Designing a minibinder for 6-phosphogluconolactonase

The target is 6-phosphogluconolactonase from Actinomycetota.

Target sequence: MRLIVHDTPEDTSRAVAERIAGLAREADDRFTLGLSGGTTPAPAYRILAGTDLDWDRIDLWVSDERWVPWDHERSNGRMAMDVLAGPVGARLLRPPYGDGTDPDRSAAGYEEMLRQVLDDRRPDVIHLGMGDDGHTASLFPGTQALEEWHRWVVANWVPEQSEFRITSTYPLIWSARVVIVQAHGAGKAAALRDSFAGLTPAGKLGGGDAAVEWHVDRAAASLLD

Starting binder, the first reference: MTKIEKLKKEMTEKDWAIFEKYAKEMREIYKRFMPDLSEEELEKDIENYLELLYKARQEARKQ

Predicted complex (target, then binder):
Amino acid sequence: MRLIVHDTPEDTSRAVAERIAGLAREADDRFTLGLSGGTTPAPAYRILAGTDLDWDRIDLWVSDERWVPWDHERSNGRMAMDVLAGPVGARLLRPPYGDGTDPDRSAAGYEEMLRQVLDDRRPDVIHLGMGDDGHTASLFPGTQALEEWHRWVVANWVPEQSEFRITSTYPLIWSARVVIVQAHGAGKAAALRDSFAGLTPAGKLGGGDAAVEWHVDRAAASLLD
Amino acid sequence: MTKIEKLKKEMTEKDWAIFEKYAKEMREIYKRFMPDLSEEELEKDIENYLELLYKARQEARKQ
């Protein structure tokens, strides 16, 4: 795994946006971009929304999603639509949702959707964050999704939050061409150190064929030697 | 006139083409994998997607 340290969160977000845009411009045909939720990635997505990319050739999707209605304020897909997919007019893939329905069926449907769009190609870029506990996507420490070896997408029960997540798995993430992990702030420093020591779910992102790039600010890198 | 027909009239041809393609793909996936959703529930979810796309596009134009 490769570590790139930037001076500030703003510099980090700009570098991530520029890296993704560069990779999209190099693509010969279609380009796929997996998006993460939360406050960390949104500034990079706003910068991307201002670029002159050919959005008709770009398929956006979310690397993980909360098991909530599509229009819910906690939906990663809602955020991605508001700050990127809508403004640029790009397709955004999302897990099927129905109140009272089976999240395992949703995960299976989402996987089929992704496989159809990719048509045996590798995902081009998957953009991920990292939690203070070293989780990435919705691959939380001690949860069942960490043990998935075949399926690309699963429903994962997260006890600490008492909810299901629809999440990319290691088989899917490892198959990407480039994985970009973004983390900001001193609150991430211990998890970043532990991840580079192989002790967290995010520390296992380098287990496959993906080129894994960590883009972090100086505060998040403060415990690395 | 349906909600979808009203929204189509307000959207650009490009935005509508993106919605229509995605909606067809959603219907296929929902029918195969989400058998507990009625057609009414499925179409409501597609309508919610279209409204969300339109709202986000309108907000971007205010930049």

All structures here are models, and their effects on binding are computed rather than measured.

Q: In the binder's third helix, Tyr49 rests on the target's Trp70 and Met81, and Arg57 hydrogen-bonds to the backbone of target Gly86 and Pro87. What happens on mutating tyrosine 49 to lysine and arginine 57 to leucine?

A: The design ranks far lower, with no reliable placement on the target. Lysine probably suits the nonpolar patch poorly, and leucine's side chain cannot donate hydrogen bonds.

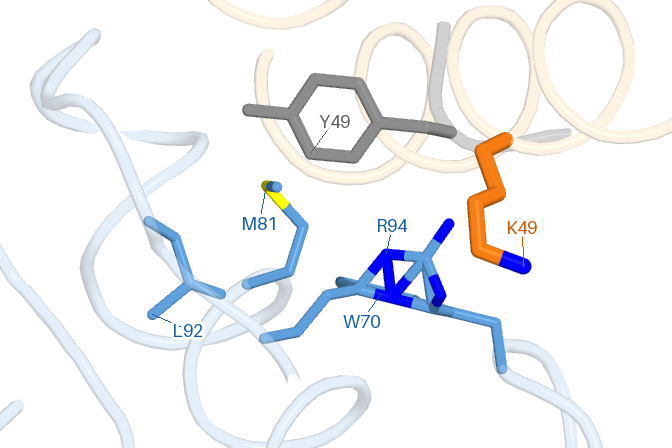
Tyrosine 49 to lysine, overlaid on the reference pose near target Trp70 and Met81, with the old side chain gray, the new one orange and target residues blue. Throughout, dashed lines are the polar contacts of just the one model drawn; the description keeps to bonds found in a majority of the models.

Q: Binder Glu25, in the second helix, forms a salt bridge with target Arg91. How does glutamate 25 to aspartate fare alongside arginine 57 to methionine?

A: Computed binding goes down sharply, and the binder's position becomes uncertain. Aspartate keeps the charge but may fall short of Arg91, while methionine lacks arginine's hydrogen-bond donors.

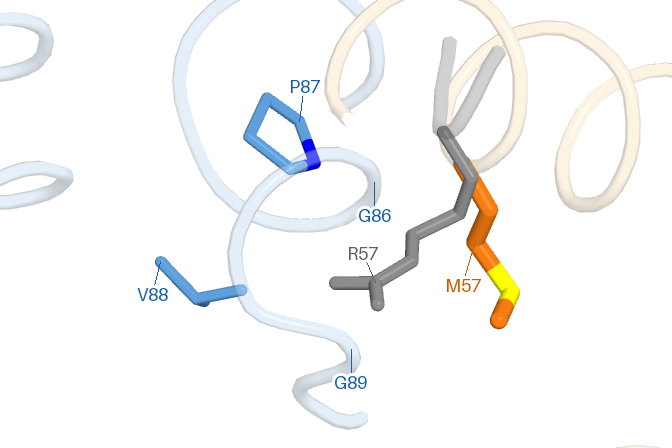
Arginine 57 to methionine, near target Gly86 and Pro87.

Q: Binder Tyr30 lies against target Pro96 and hydrogen-bonds to the backbone of target Tyr97. In the following binder loop, Pro35 touches target Arg105. What comes of tyrosine 30 to phenylalanine with proline 35 to valine?

A: This design scores far below the reference. Phe30 still meets Pro96 but loses the hydrogen bond, and Val35 only grazes Arg105. The missing hydroxyl is a plausible cause, as is a looser loop without proline.

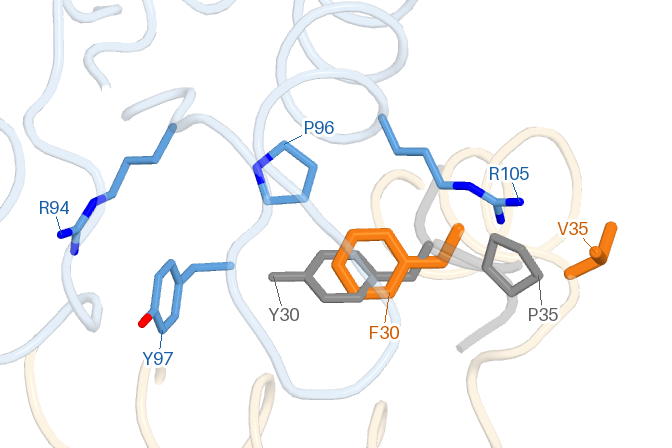
Tyrosine 30 to phenylalanine and proline 35 to valine, near target Pro96, Tyr97 and Arg105.

Q: Binder Phe33 covers Ala108, Gly109 and Glu112 on a target helix, and binder Leu52 contacts target Arg78 and Met81. What about phenylalanine 33 to tryptophan and leucine 52 to glutamate?

A: The modelled interface deteriorates badly, leaving no dependable pose. Tryptophan may be too bulky there, and glutamate, although it could pair with Arg78, brings charge beside the nonpolar Met81.

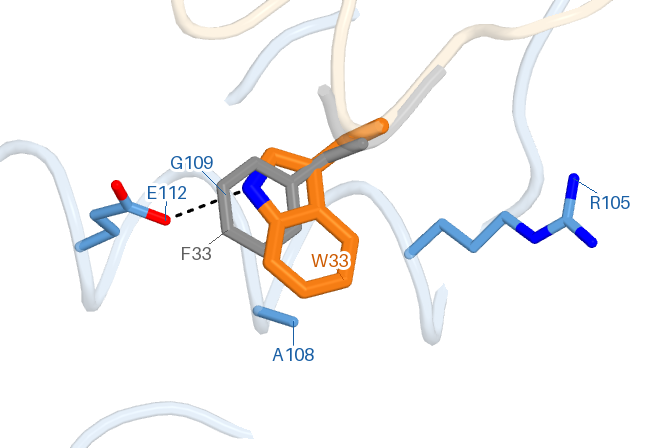
Phenylalanine 33 to tryptophan, near target Ala108, Gly109 and Glu112.

Q: Binder Tyr22 leans on target Arg91, and binder Ala56 sits against target Gly86. What follows from tyrosine 22 to histidine and alanine 56 to tyrosine?

A: The pair is expected to reduce affinity greatly, and no convincing complex emerges. Glycine lets a helix approach closely, so a large ring at 56 could hold the surfaces apart, though this design cannot separate the mutations.

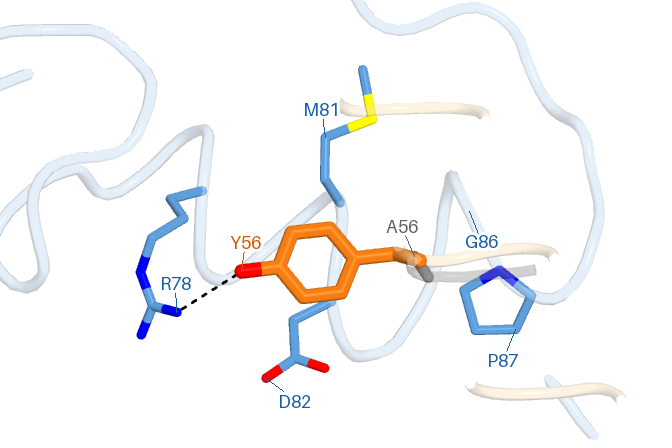
Alanine 56 to tyrosine, near target Met81, Gly86 and Pro87.

Q: Binder Lys21 lies near the similarly charged target Arg91, and binder Tyr30 holds the target's Pro96 and Tyr97. How does the model respond to lysine 21 to arginine and tyrosine 30 to arginine?

A: The design ranks lower. Arg30 preserves both the Pro96 contact and the backbone hydrogen bond, and Arg21 now touches Arg91. However, Arg21 sits close to both of those arginines, so crowded positive charge is a likely cost.

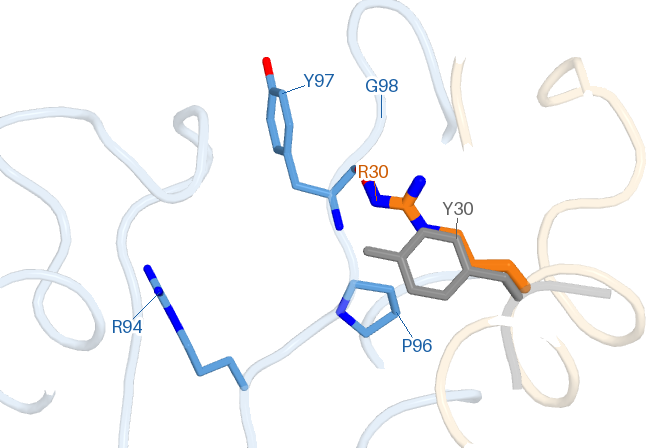
Tyrosine 30 to arginine, near target Pro96 and Tyr97.

Q: Binder Lys21 and Tyr22 both sit by target Arg91. What is the effect of lysine 21 to proline with tyrosine 22 to histidine?

A: The modelled interface improves, and this design becomes the reference. Pro21 makes no lasting target contact, but the like-charge pairing is gone. His22 touches target Arg91 and Leu93 and hydrogen-bonds to the backbone of Leu92. Binder Met26 and Tyr30 also gain contact with target Trp70.

Charge relief and the new bond may both help, despite proline's tendency to strain a helix. Since His22 works here, Tyr56 looks the likelier cause of the earlier loss.

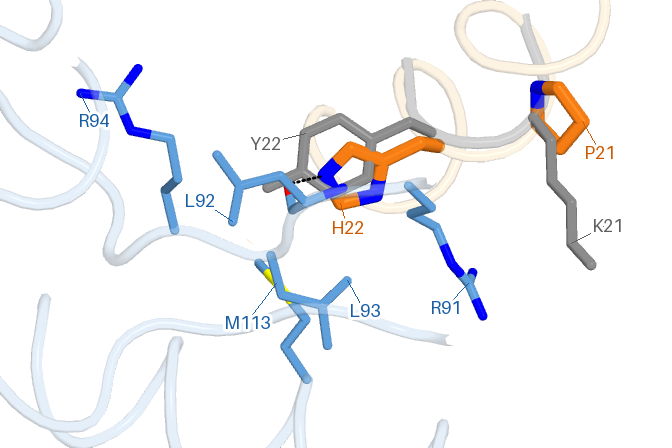
Tyrosine 22 to histidine and lysine 21 to proline, near target Arg91, Leu92 and Leu93.

Q: Leu37, in the binder's loop, touches target Gly98 and Thr101, while Ala60, late in the third helix, meets target Pro87. Where do leucine 37 to isoleucine and alanine 60 to leucine lead?

A: They take computed binding down steeply. Ile37 keeps only Thr101, Leu60 finds no new partner, and binder Met34 loses target Tyr97. Branching nearer the backbone may unsettle the loop, though the added bulk at 60 could contribute.

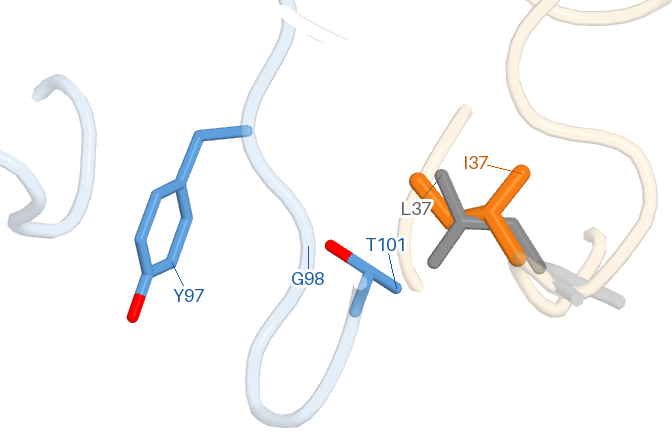
Leucine 37 to isoleucine, near target Gly98 and Thr101.

Q: Binder Ile18, in the second helix, rests on target Gly89, whereas binder Lys55 has no regular partner on the target. What results from isoleucine 18 to serine and lysine 55 to isoleucine?

A: The result scores well below the reference and cannot be placed reliably. Serine probably offers too little nonpolar surface to cover Gly89. Contacts do not reveal what Ile55 contributes.

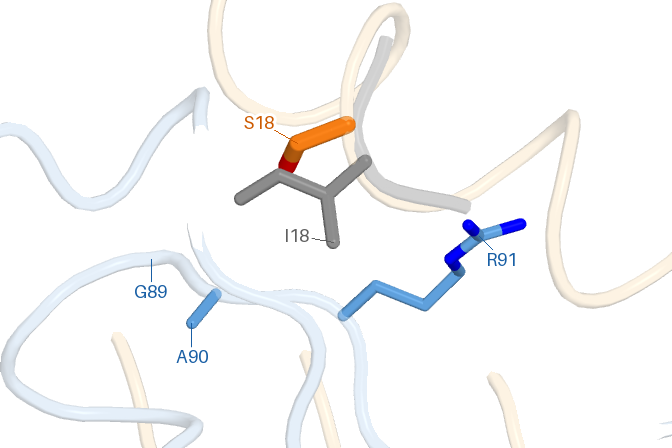
Isoleucine 18 to serine, overlaid on the reference pose near target Gly89 and Arg91.

Q: In the binder's third helix, Asp45 only brushes target Trp70 and Tyr97, and Leu53 contacts target Met81. How do aspartate 45 to glutamate and leucine 53 to phenylalanine compare?

A: This design ranks higher and takes over as the reference, retaining Pro21 and His22. Glu45 settles against Tyr97, and Phe53 spans both Met81 and target Gly86. Each longer side chain seems to fill a gap, though their shares of the gain are unknown.

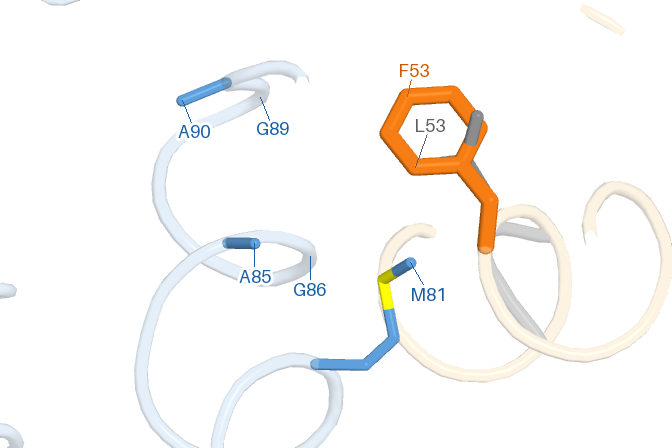
Leucine 53 to phenylalanine, near target Met81 and Gly86.

Q: Binder Tyr30 now touches target Trp70, Pro96 and Tyr97, and binder Arg57 lies over target Gly86 and Gly89. Both still bond to the target's backbone. What happens with tyrosine 30 to leucine and arginine 57 to glycine?

A: A large reduction in affinity is predicted, with no trustworthy pose. Neither replacement can make those side-chain hydrogen bonds, and glycine may also weaken the helix.

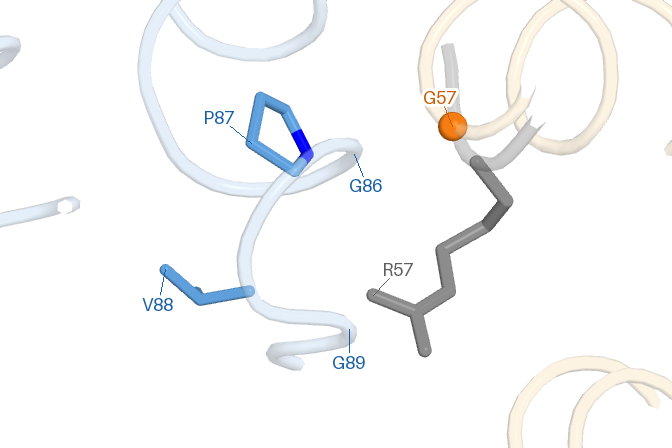
Arginine 57 to glycine, near target Gly86, Pro87 and Gly89.

Q: Binder Arg32 forms a salt bridge with target Glu112, and binder Leu52 now lies against target Trp70 and Asp71. What about arginine 32 to tyrosine and leucine 52 to isoleucine?

A: The design ranks much lower, and its binding mode is unresolved. Tyrosine cannot replace the charge pairing, and isoleucine's shape may fit less well than leucine's.

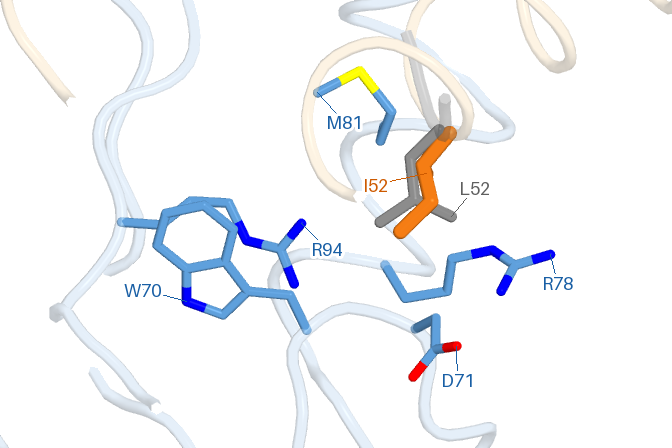
Leucine 52 to isoleucine, near target Trp70 and Asp71.

Q: Binder Lys14 is now only marginally in contact with target Asp56. Met34, in the binder's loop, reaches target Pro96, Tyr97, Thr101, Arg105 and Ser106. How do lysine 14 to glutamate and methionine 34 to alanine fare?

A: Computed binding goes down. Glu14 has no stable partner, Ala34 retains only Pro96, and binder Tyr30 loses its hydrogen bond. A new salt bridge from binder Glu45 to target Arg94 apparently cannot make up for the space methionine leaves empty.

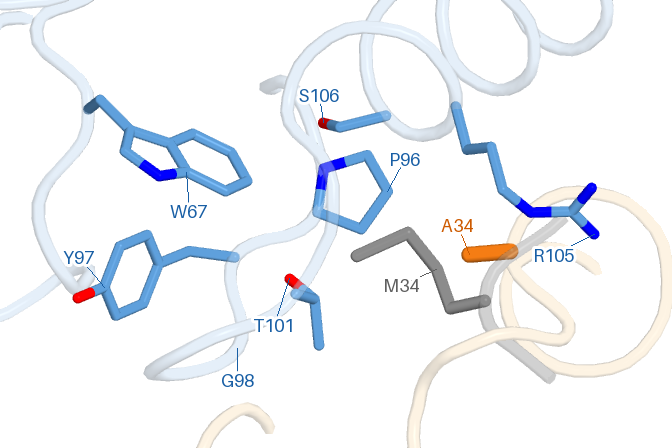
Methionine 34 to alanine, near target Pro96, Tyr97, Thr101, Arg105 and Ser106.

Q: Binder Glu45 contacts target Tyr97, and binder Phe53 covers target Met81 and Gly86. What comes of glutamate 45 to tyrosine and phenylalanine 53 to valine?

A: The modelled interface deteriorates markedly. Tyr45 adds contact with target Pro96 and a hydrogen bond to the backbone of Gly98, but Val53 loses Gly86. The binder shifts, and its His22 no longer bonds to target Leu92. Enlarging one side chain while shrinking the other may tilt it out of place.

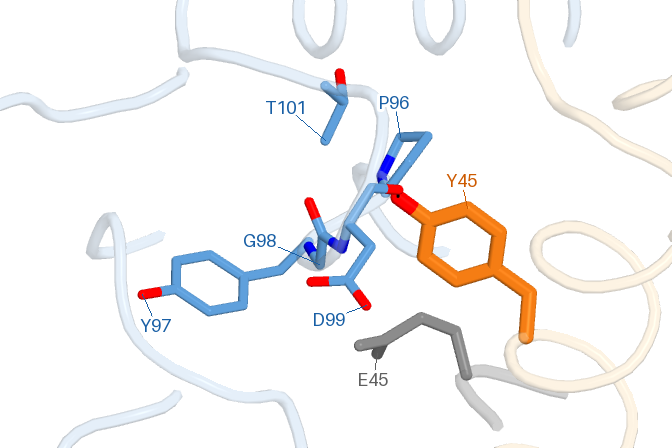
Glutamate 45 to tyrosine, near target Pro96, Tyr97 and Gly98.

Q: Binder Glu25 pairs with target Arg91, and binder Ala60 touches target Pro87. What is the effect of glutamate 25 to serine with alanine 60 to leucine?

A: The design scores below the reference. Ser25 gives up the salt bridge, Leu60 again reaches only Pro87, and binder Ile18 loses Arg91. Leaving that arginine less well partnered probably costs something, although Leu60 may share the blame.

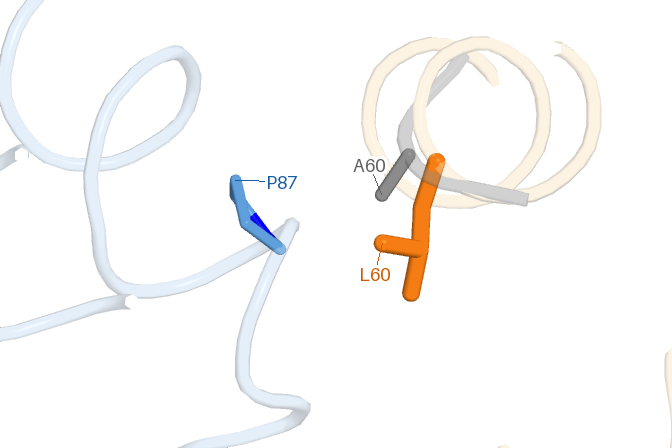
Alanine 60 to leucine, near target Pro87.

Q: In the binder's second helix, Ile18 contacts target Gly89 and Arg91, and Ile29 sits against target Gly109, Glu112 and Met113. What follows from isoleucine 18 to threonine and isoleucine 29 to tryptophan?

A: These mutations are expected to reduce affinity. Thr18 merely skims the target. Trp29 trades Gly109 for target Gln116, and the salt bridge from binder Arg32 to Glu112 disappears, perhaps displaced by the large ring.

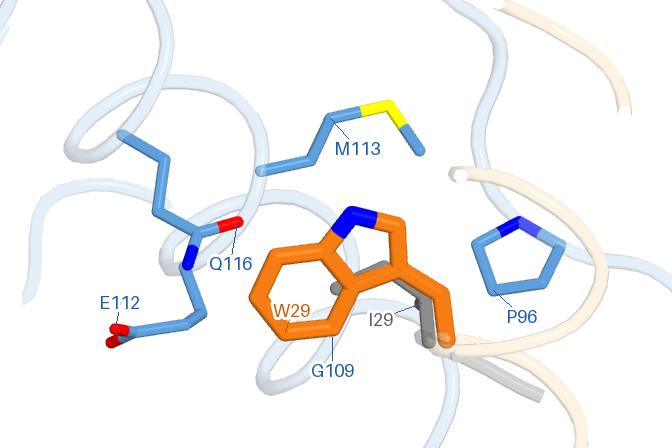
Isoleucine 29 to tryptophan, near target Gly109, Glu112, Met113 and Gln116.

Q: Binder Tyr30 bonds to the target's backbone at Tyr97, and binder Arg57 does so at Gly86 and Pro87. How does tyrosine 30 to leucine fare with arginine 57 to leucine?

A: It ranks far lower. Leu30 keeps target Trp70 and Pro96 but loses Tyr97, Leu57 hardly reaches the target, and binder His22 loses its hydrogen bond too. Nonpolar contact alone seems a poor substitute for these polar anchors.

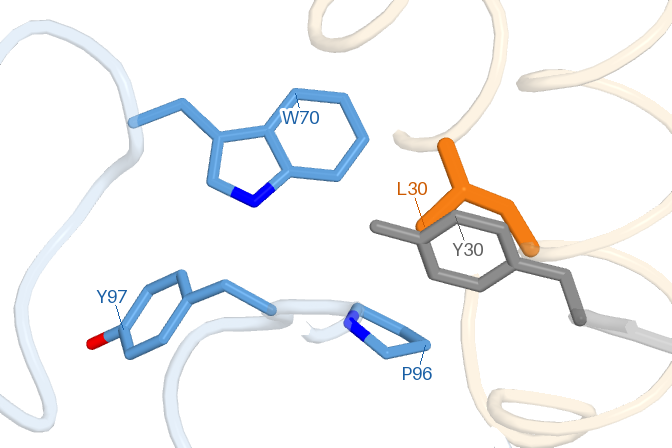
Tyrosine 30 to leucine, near target Trp70, Pro96 and Tyr97.

The best design carries lysine 21 to proline, tyrosine 22 to histidine, aspartate 45 to glutamate and leucine 53 to phenylalanine. It ranks far above the starting binder, and its interface is modelled with confidence.

Final sequence: MTKIEKLKKEMTEKDWAIFEPHAKEMREIYKRFMPDLSEEELEKEIENYLELFYKARQEARKQ

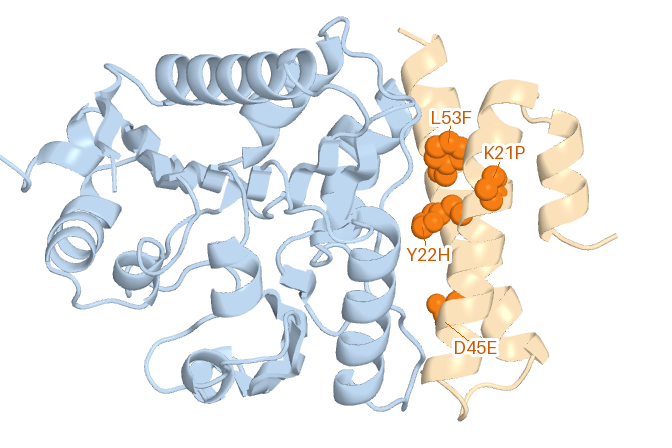
The whole final complex, with the target pale blue, the binder pale orange and side chains that differ from the start as orange spheres.

Because mutations come in pairs, lessons about single positions remain inferences. The predictions favor hydrogen bonds to the target's backbone, from binder His22 to Leu92, Tyr30 to Tyr97, and Arg57 to Gly86 and Pro87. They also favor salt bridges from binder Glu25 to target Arg91 and from binder Arg32 to target Glu112.

Around these, the models prefer closely fitted side chains on the binder: aromatic rings at 49 and 53 over target Met81, Ile29 and Phe33 against the target helix bearing Gly109, and Ile18 over target Gly89. Met34, Leu37 and Glu45 line the target loop around Tyr97, and Leu52 meets target Trp70.

The predictions argue against positive charge at binder position 21, extra bulk at 29, 33, 56 and 60, smaller side chains at 18, 34 and 53, and any replacement at 30 or 57 that gives up the hydrogen bonds.